# Reading a minibinder interface on a MarR regulator

A tryptophan sits in a helix of this target, a MarR family transcriptional regulator from Corallococcus, with a histidine, a glycine and a methionine nearby. The starting minibinder, 67 residues long, meets this patch with its second and third helices.

Target sequence: MRRPTSITSPSESEVRSEGKDEAADEKAMMERLLQEGDQSTPDSRRFMGLIRELAHFRSLRDPLASLCDDMRLTPTQVHALGWLGMDGPIQVGVLAQRIGITKKTITGVVDRLEDMGMVERGRDAEDRRAVTAKLTDRGCEIYKVIQLMTDAGIRRLMGLLPEDDREALFGIIERMLARMKASAPQR

Starting binder: RFRRFFGSDDDDDDDDDEFFDDLFDDFGFLLLFLMMRLIRYLEKNGNIRAAKELLVFYKLFFRLFRR

Predicted starting complex, target first:
Amino acid sequence: MRRPTSITSPSESEVRSEGKDEAADEKAMMERLLQEGDQSTPDSRRFMGLIRELAHFRSLRDPLASLCDDMRLTPTQVHALGWLGMDGPIQVGVLAQRIGITKKTITGVVDRLEDMGMVERGRDAEDRRAVTAKLTDRGCEIYKVIQLMTDAGIRRLMGLLPEDDREALFGIIERMLARMKASAPQR
Amino acid sequence: RFRRFFGSDDDDDDDDDEFFDDLFDDFGFLLLFLMMRLIRYLEKNGNIRAAKELLVFYKLFFRLFRR
Repeated sequence: MRRPTSITSPSESEVRSEGKDEAADEKAMMERLLQEGDQSTPDSRRFMGLIRELAHFRSLRDPLASLCDDMRLTPTQVHALGWLGMDGPIQVGVLAQRIGITKKTITGVVDRLEDMGMVERGRDAEDRRAVTAKLTDRGCEIYKVIQLMTDAGIRRLMGLLPEDDREALFGIIERMLARMKASAPQR
Repeated sequence: RFRRFFGSDDDDDDDDDEFFDDLFDDFGFLLLFLMMRLIRYLEKNGNIRAAKELLVFYKLFFRLFRR
């Protein structure tokens, strides 16, 4: 096993199918998911149904959507800033794979963020042909705002639950994590 | 509004597409950023399989928002 499973390198086939083929690729992906629906369970269908009901709950305001409007940032630009803030300098191709867009599309996103003074390009220390992107000081400040608005959104969602229900939710998540850590494959 | 916010163009105006736009407008960025944070957390703690699976859902939802 020279390198670990390429979990940090998502399938490039998903990244390369952009543009007009986007709708056909999404339809093919949905058809594959439906065929794998042989493995869907009553619980998984119930979960998705509840998510759909929550989505019709229009009284929740998404603070990140408001931020994007105020700053004239596209969703893709905001997500690029998010990944760069969490990962630090990374190759532009890796950023495209994280978001699930083409290398051509991410190049335009990085161009615009660079023009706005939020991102700067560099070269990878190990492969000088690879272009990296990283946040500037201004980009880091915007990333901080994105983090604060995300935290505010979390507080609002948790505020919908009584304290006992929040604690039950956290307990369930913690038990799931413990089982996953105990069952992690050695390979 | 949110369509312009989420996407570039414009090949999209079915009733199904309008339903998915509504689905994610009020949760859109929050859900995706929560998934992004969780993916990174799982990677840092060595739970690579779960991170990879969650990244697939993140990409799927993000592509739906772009419509």

All structures and binding effects here are computed, not measured. Each trial makes one change to the parent sequence, meaning the best design so far.

## Trial 1: Lys59 to Gln

Binder Lys59, in helix 3, hydrogen-bonds to the backbone of target Gln97 and touches Gly100. As a result of the change to Gln, predicted affinity is gained, and the change is kept.

In a shifted pose, Gln59 bonds to the backbone of both Gln97 and Arg98 and also touches Ile99, while binder Arg63 reaches the Gly100 backbone. An amide can both donate and accept hydrogen bonds, which may suit this exposed backbone.

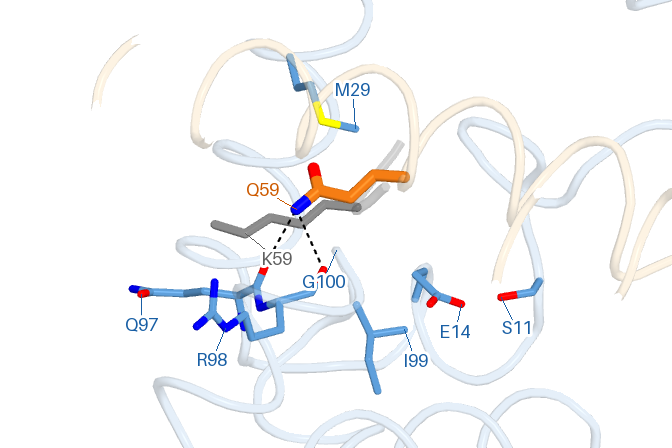
Lys59 to Gln near target Gln97, Arg98, Ile99 and Gly100, with the old side chain gray, the new one orange and target residues blue. These views use one predicted model apiece and draw its polar contacts as dashes; the text follows the consensus of the predictions, so the two can differ.

## Trial 2: Phe33 to Val

Binder Phe33, in helix 2, rests against target Val78, His79 and Ile146. With Val substituted, binding is presumably much reduced.

Val33 touches only Thr150 as the pose moves. It is probably too short to fill the space the ring occupied.

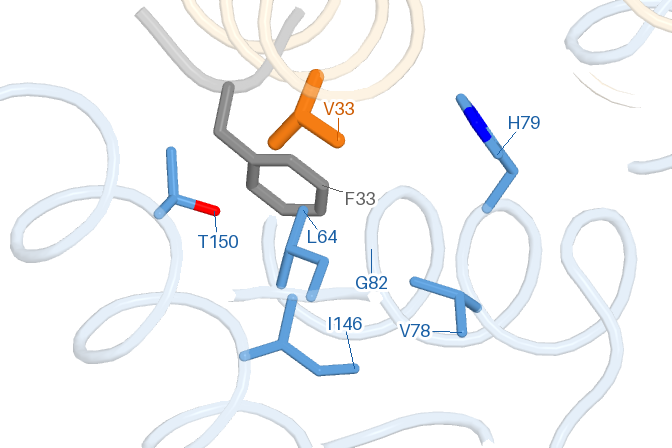
Phe33 to Val among target Val78, His79, Ile146 and Thr150.

## Trial 3: Phe2 to Leu

Binder Phe2, in helix 1, has no steady partner on the target. With Leu in place, the binder appears to match the parent sequence in the model.

Leu2 also stays off the interface, which likely explains the tolerance despite some rearrangement elsewhere.

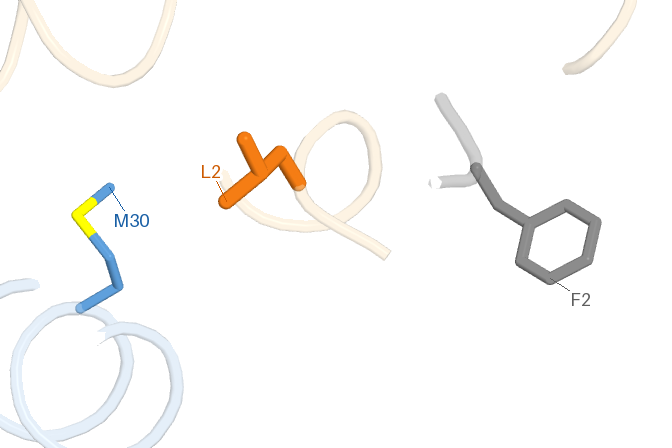
Phe2 to Leu, with target Met30 drawn.

## Trial 4: Leu64 to Lys

Binder Leu64, in helix 3, makes no lasting target contact. The change to Lys costs predicted affinity.

Lys64 makes none either, but the pose shifts, separating binder Gln59 from target Ile99 and binder Arg63 from Gly100. The effect may be indirect, through the seating of helix 3.

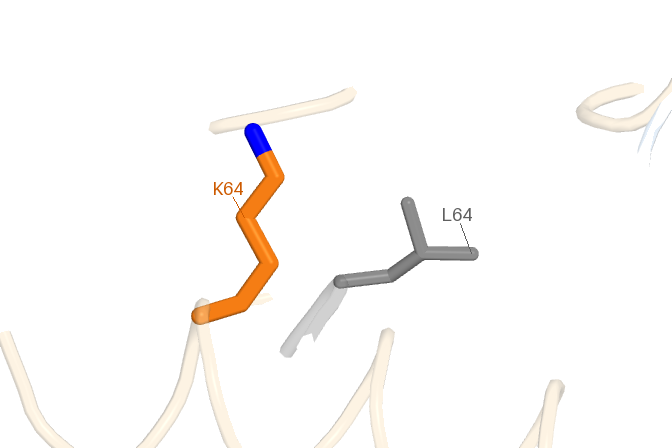
Leu64 to Lys, with no target residue close enough to draw.

## Trial 5: Phe29 to Tyr

Binder Phe29, in helix 2, touches target Leu64. With Tyr substituted, binding is presumably maintained, and the parent sequence stays.

Tyr29 forms a backbone hydrogen bond with target Asp62 and lies against Leu64, Ala65, Cys68, Pro75 and Val78. The contacts do not explain why this wider footprint brings no clear gain.

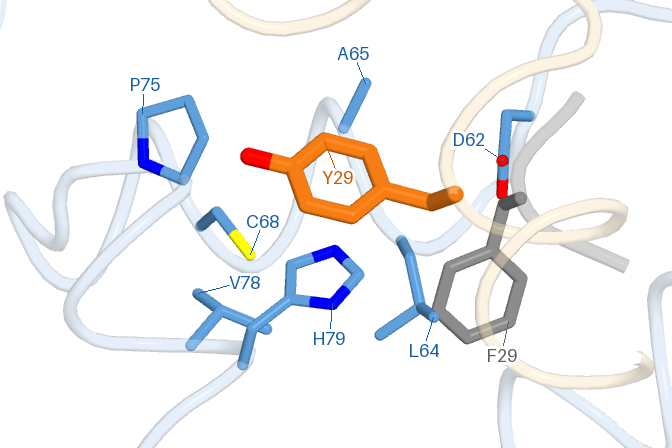
Phe29 to Tyr beside target Asp62, Leu64, Cys68, Pro75 and Val78.

## Trial 6: Phe5 to Lys

Binder Phe5, in helix 1, lacks a consistent target contact. With Lys in place, the binder is predicted to keep level with the parent sequence.

Lys5 finds no partner either, so its charge probably matters little to the interface.

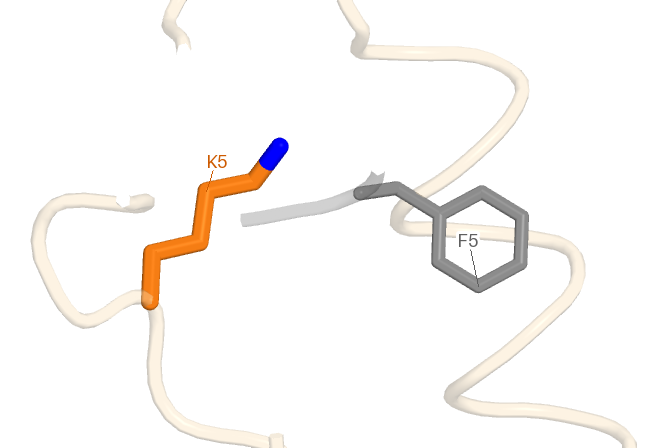
Phe5 to Lys, with no target residue in drawing range.

## Trial 7: Arg40 to Lys

Binder Arg40, in helix 2, forms a salt bridge with target Asp87 but lies near the like charge of Arg98. The change to Lys raises predicted affinity and is carried forward.

Lys40 keeps both charged neighbors and adds contact with target Met86. Its slimmer tip may fit this spot more easily while preserving the salt bridge.

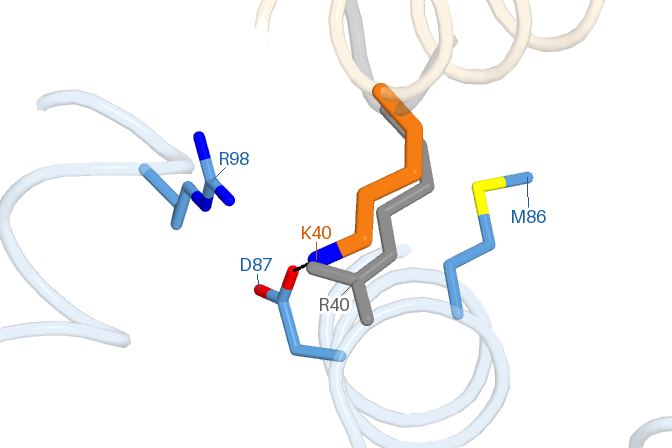
Arg40 to Lys near target Met86, Asp87 and Arg98.

## Trial 8: Lys40 to Asn

Binder Lys40 touches target Met86 and pairs with Asp87, close to Arg98. With Asn substituted, binding is expected to be reduced.

Asn40 still touches Met86, but a neutral hydrogen bond to Asp87 replaces the salt bridge. That ion pair seems worth more than relief from the repulsion of Arg98.

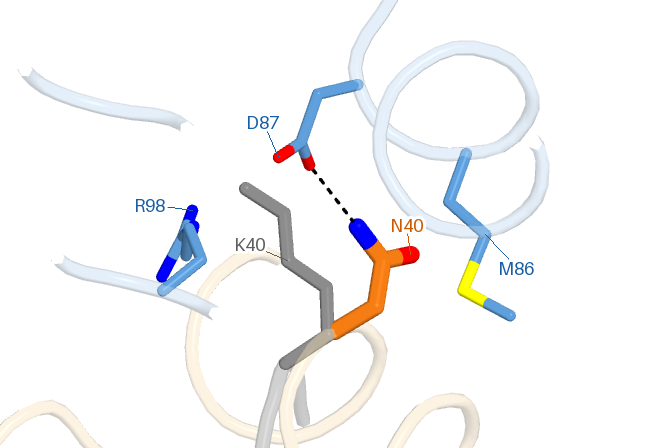
Lys40 to Asn near target Met86, Asp87 and Arg98.

## Trial 9: Met36 to Phe

Binder Met36, in helix 2, nestles against target Gly82, Trp83 and Met86. With Phe in place, the binder is predicted to fall far below the parent sequence.

The model cannot place this variant reliably, so there are no new contacts to read. One guess is that a rigid ring cannot fit where flexible methionine does.

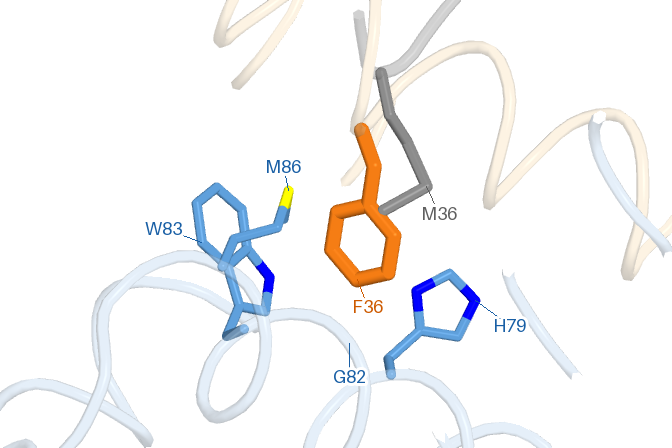
Met36 to Phe by target His79, Gly82, Trp83 and Met86.

## Trial 10: Phe61 to Tyr

Binder Phe61, in helix 3, has no stable target contact. As a result of the change to Tyr, predicted affinity drops.

Tyr61 has none either, though binder Arg63 trades its bond to the target's Gly100 backbone for a salt bridge with Glu26. These contacts leave the loss largely unexplained.

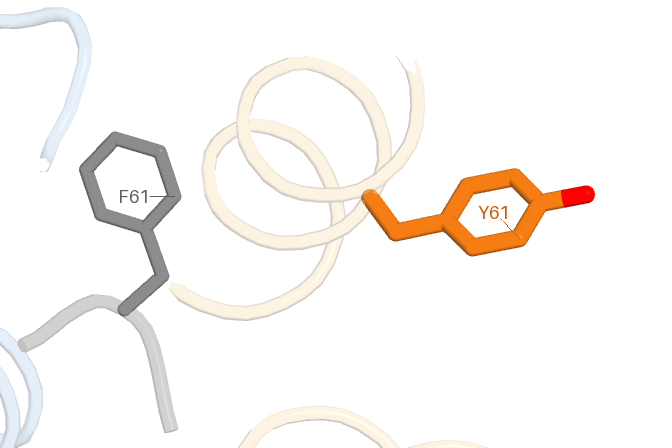
Phe61 to Tyr, with no target residue near enough to show.

## Trial 11: Glu43 to Tyr

Binder Glu43, in helix 2, forms a salt bridge with target Arg98 while sitting near negatively charged Asp87. With Tyr substituted, binding is presumably greatly reduced.

No trustworthy pose emerges. Losing the charge partner for Arg98 is a plausible cause, though the ring's bulk could also contribute.

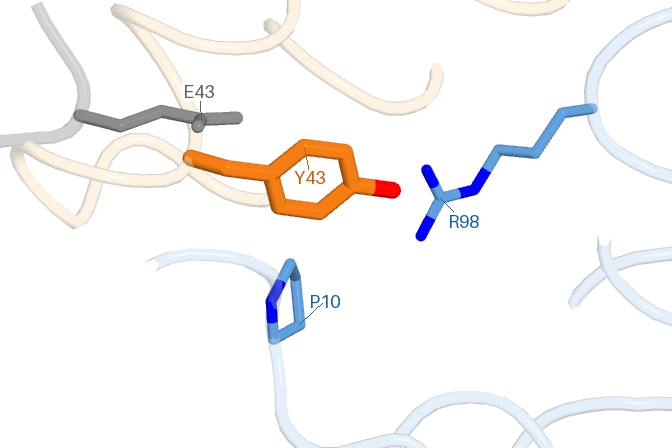
Glu43 to Tyr, with target Pro10 and Arg98.

## Trial 12: Phe62 to Asn

Binder Phe62, in helix 3, leans on target Thr76, His79 and Ile99. With Asn in place, the modelled binder underperforms the parent sequence by a wide margin.

In the shifted pose, Asn62 offers only a hydrogen bond to the Ile99 backbone, apparently a poor exchange for a broad nonpolar surface.

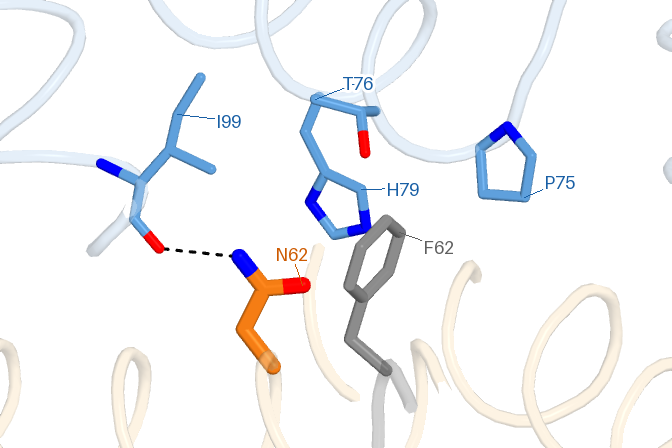
Phe62 to Asn among target Pro75, Thr76, His79 and Ile99.

## Trial 13: Phe5 to Ile

Binder Phe5 still has no steady contact with the target. On changing it to Ile, predicted affinity is neither gained nor lost.

Ile5 remains unengaged, like Lys5 before it, suggesting that this position is permissive.

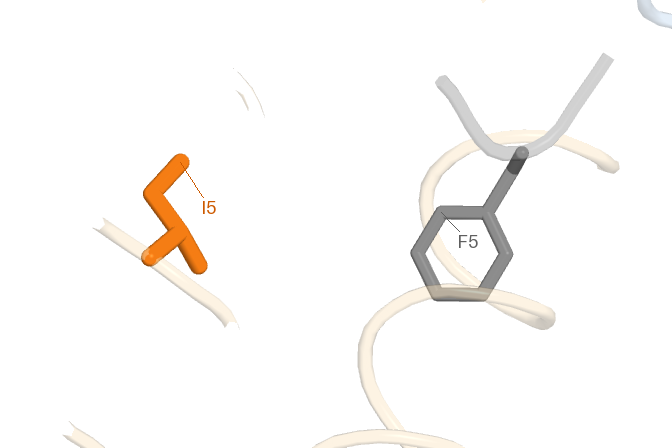
Phe5 to Ile, with no target residue close enough to draw.

## Trial 14: Phe29 to Tyr

Binder Phe29 touches target Leu64, as in trial 5, but the parent sequence now carries Lys40. With Tyr substituted, binding is presumably enhanced, and the change is kept.

Tyr29 again makes the backbone bond with Asp62 and covers Leu64, Ala65, Pro75 and Val78, this time reaching His79 instead of Cys68. Binder Phe65 also gains contact with Pro75. This seating may be what helps, but the earlier tie suggests that the benefit depends on context.

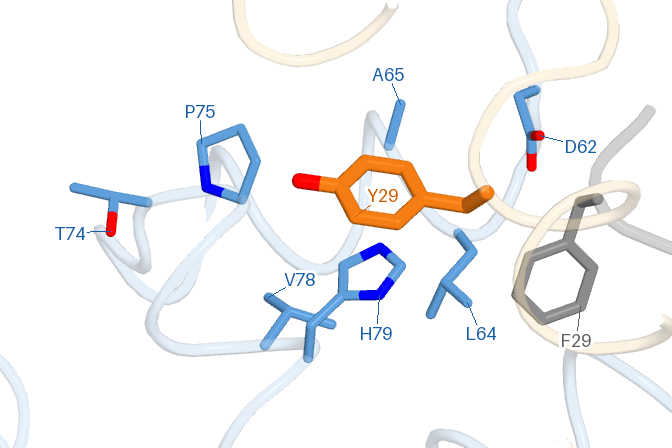
Phe29 to Tyr beside target Asp62, Leu64, Pro75, Val78 and His79.

## Trial 15: Asp26 to Asn

Binder Asp26, in helix 2, only grazes target Ala55, Phe57, Leu60 and Asp62. With Asn in place, the binder appears to match the parent sequence in predicted binding.

Asn26 hydrogen-bonds to the backbone of target Ala55, Phe57 and Arg61, while binder Arg63 loses its bond to Gly100. The new bonds may merely replace ones made with water.

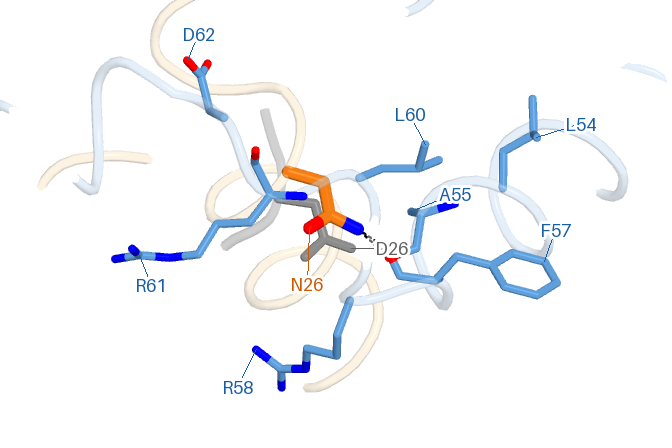
Asp26 to Asn near target Ala55, Phe57, Leu60, Arg61 and Asp62.

## Trial 16: Leu60 to Ile

Binder Leu60, in helix 3, contacts target Met29 and Met30. The change to Ile leaves predicted affinity about where it was.

Ile60 keeps Met30 and exchanges Met29 for Leu33, so one hydrophobic contact seems to substitute for another.

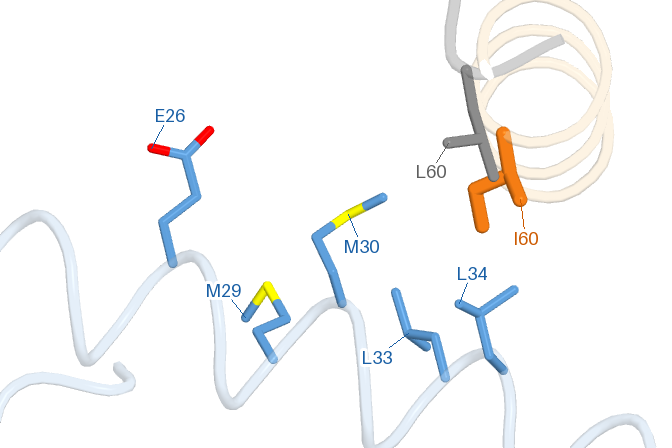
Leu60 to Ile near target Met29, Met30 and Leu33.

## Trial 17: Leu55 to Gln

Binder Leu55, in helix 3, lies against target Trp83 and Arg98. With Gln substituted, binding is expected to be maintained.

Gln55 keeps both contacts and hydrogen-bonds to Arg98, including its backbone, while binder Gln59 loses its own bond to that backbone. The gain and loss may cancel.

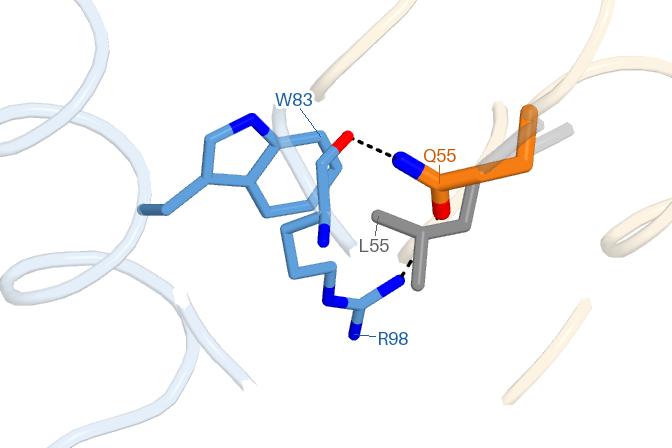
Leu55 to Gln beside target Trp83 and Arg98.

## Trial 18: Met36 to Gln

Binder Met36 sits against target Gly82, Trp83 and Met86. With Gln in place, the binder is predicted to trail the parent sequence badly.

Gln36 keeps those neighbors and adds hydrogen bonds to His79, but binder Phe33 loses contact with Gly82, and Tyr58 no longer rests against His79. Burying an amide here is probably costly. Together with the Phe variant, this suggests a need for both flexibility and nonpolar character.

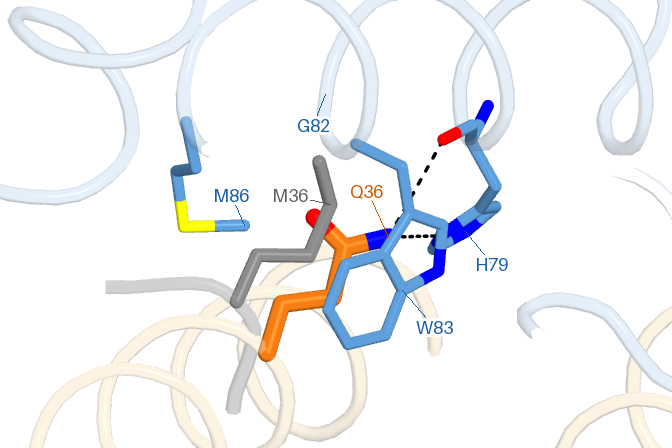
Met36 to Gln by target His79, Gly82, Trp83 and Met86.

## The resulting design

The best design comes from trial 14 and combines Lys59 to Gln, Arg40 to Lys and Phe29 to Tyr. It is predicted to bind far better than the start, with a confidently modelled interface.

Final binder: RFRRFFGSDDDDDDDDDEFFDDLFDDFGYLLLFLMMRLIKYLEKNGNIRAAKELLVFYQLFFRLFRR

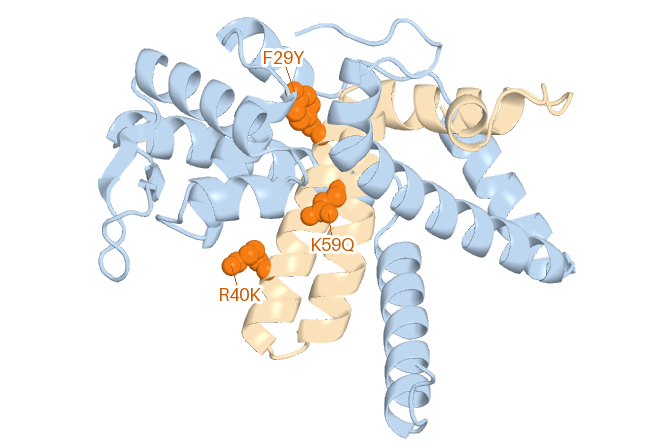
The final complex, with the target pale blue, the binder pale orange and side chains that differ from the start as orange spheres.

## What this target wants

The predictions favor a nonpolar core around target His79 and Trp83, with large rings at binder positions 33 and 62 and methionine at 36. Binder Tyr58 hydrogen-bonds to both of those target residues, though it is never varied. Tyr at 29 does as well as Phe or better, depending on the background.

Around that core, they favor binder Lys40 opposite target Asp87, Glu43 opposite Arg98, and Gln59 along the backbone of Gln97 and Arg98. Binder positions 2, 5, 26, 55 and 60 tolerate the changes tried.

Avoid shrinking the core rings, putting a ring or an amide at 36, or removing either charge at 40 and 43. Extra hydrogen bonds do not reliably improve predicted binding, and positions 61 and 64 show that even a residue with no steady target contact can be costly to change.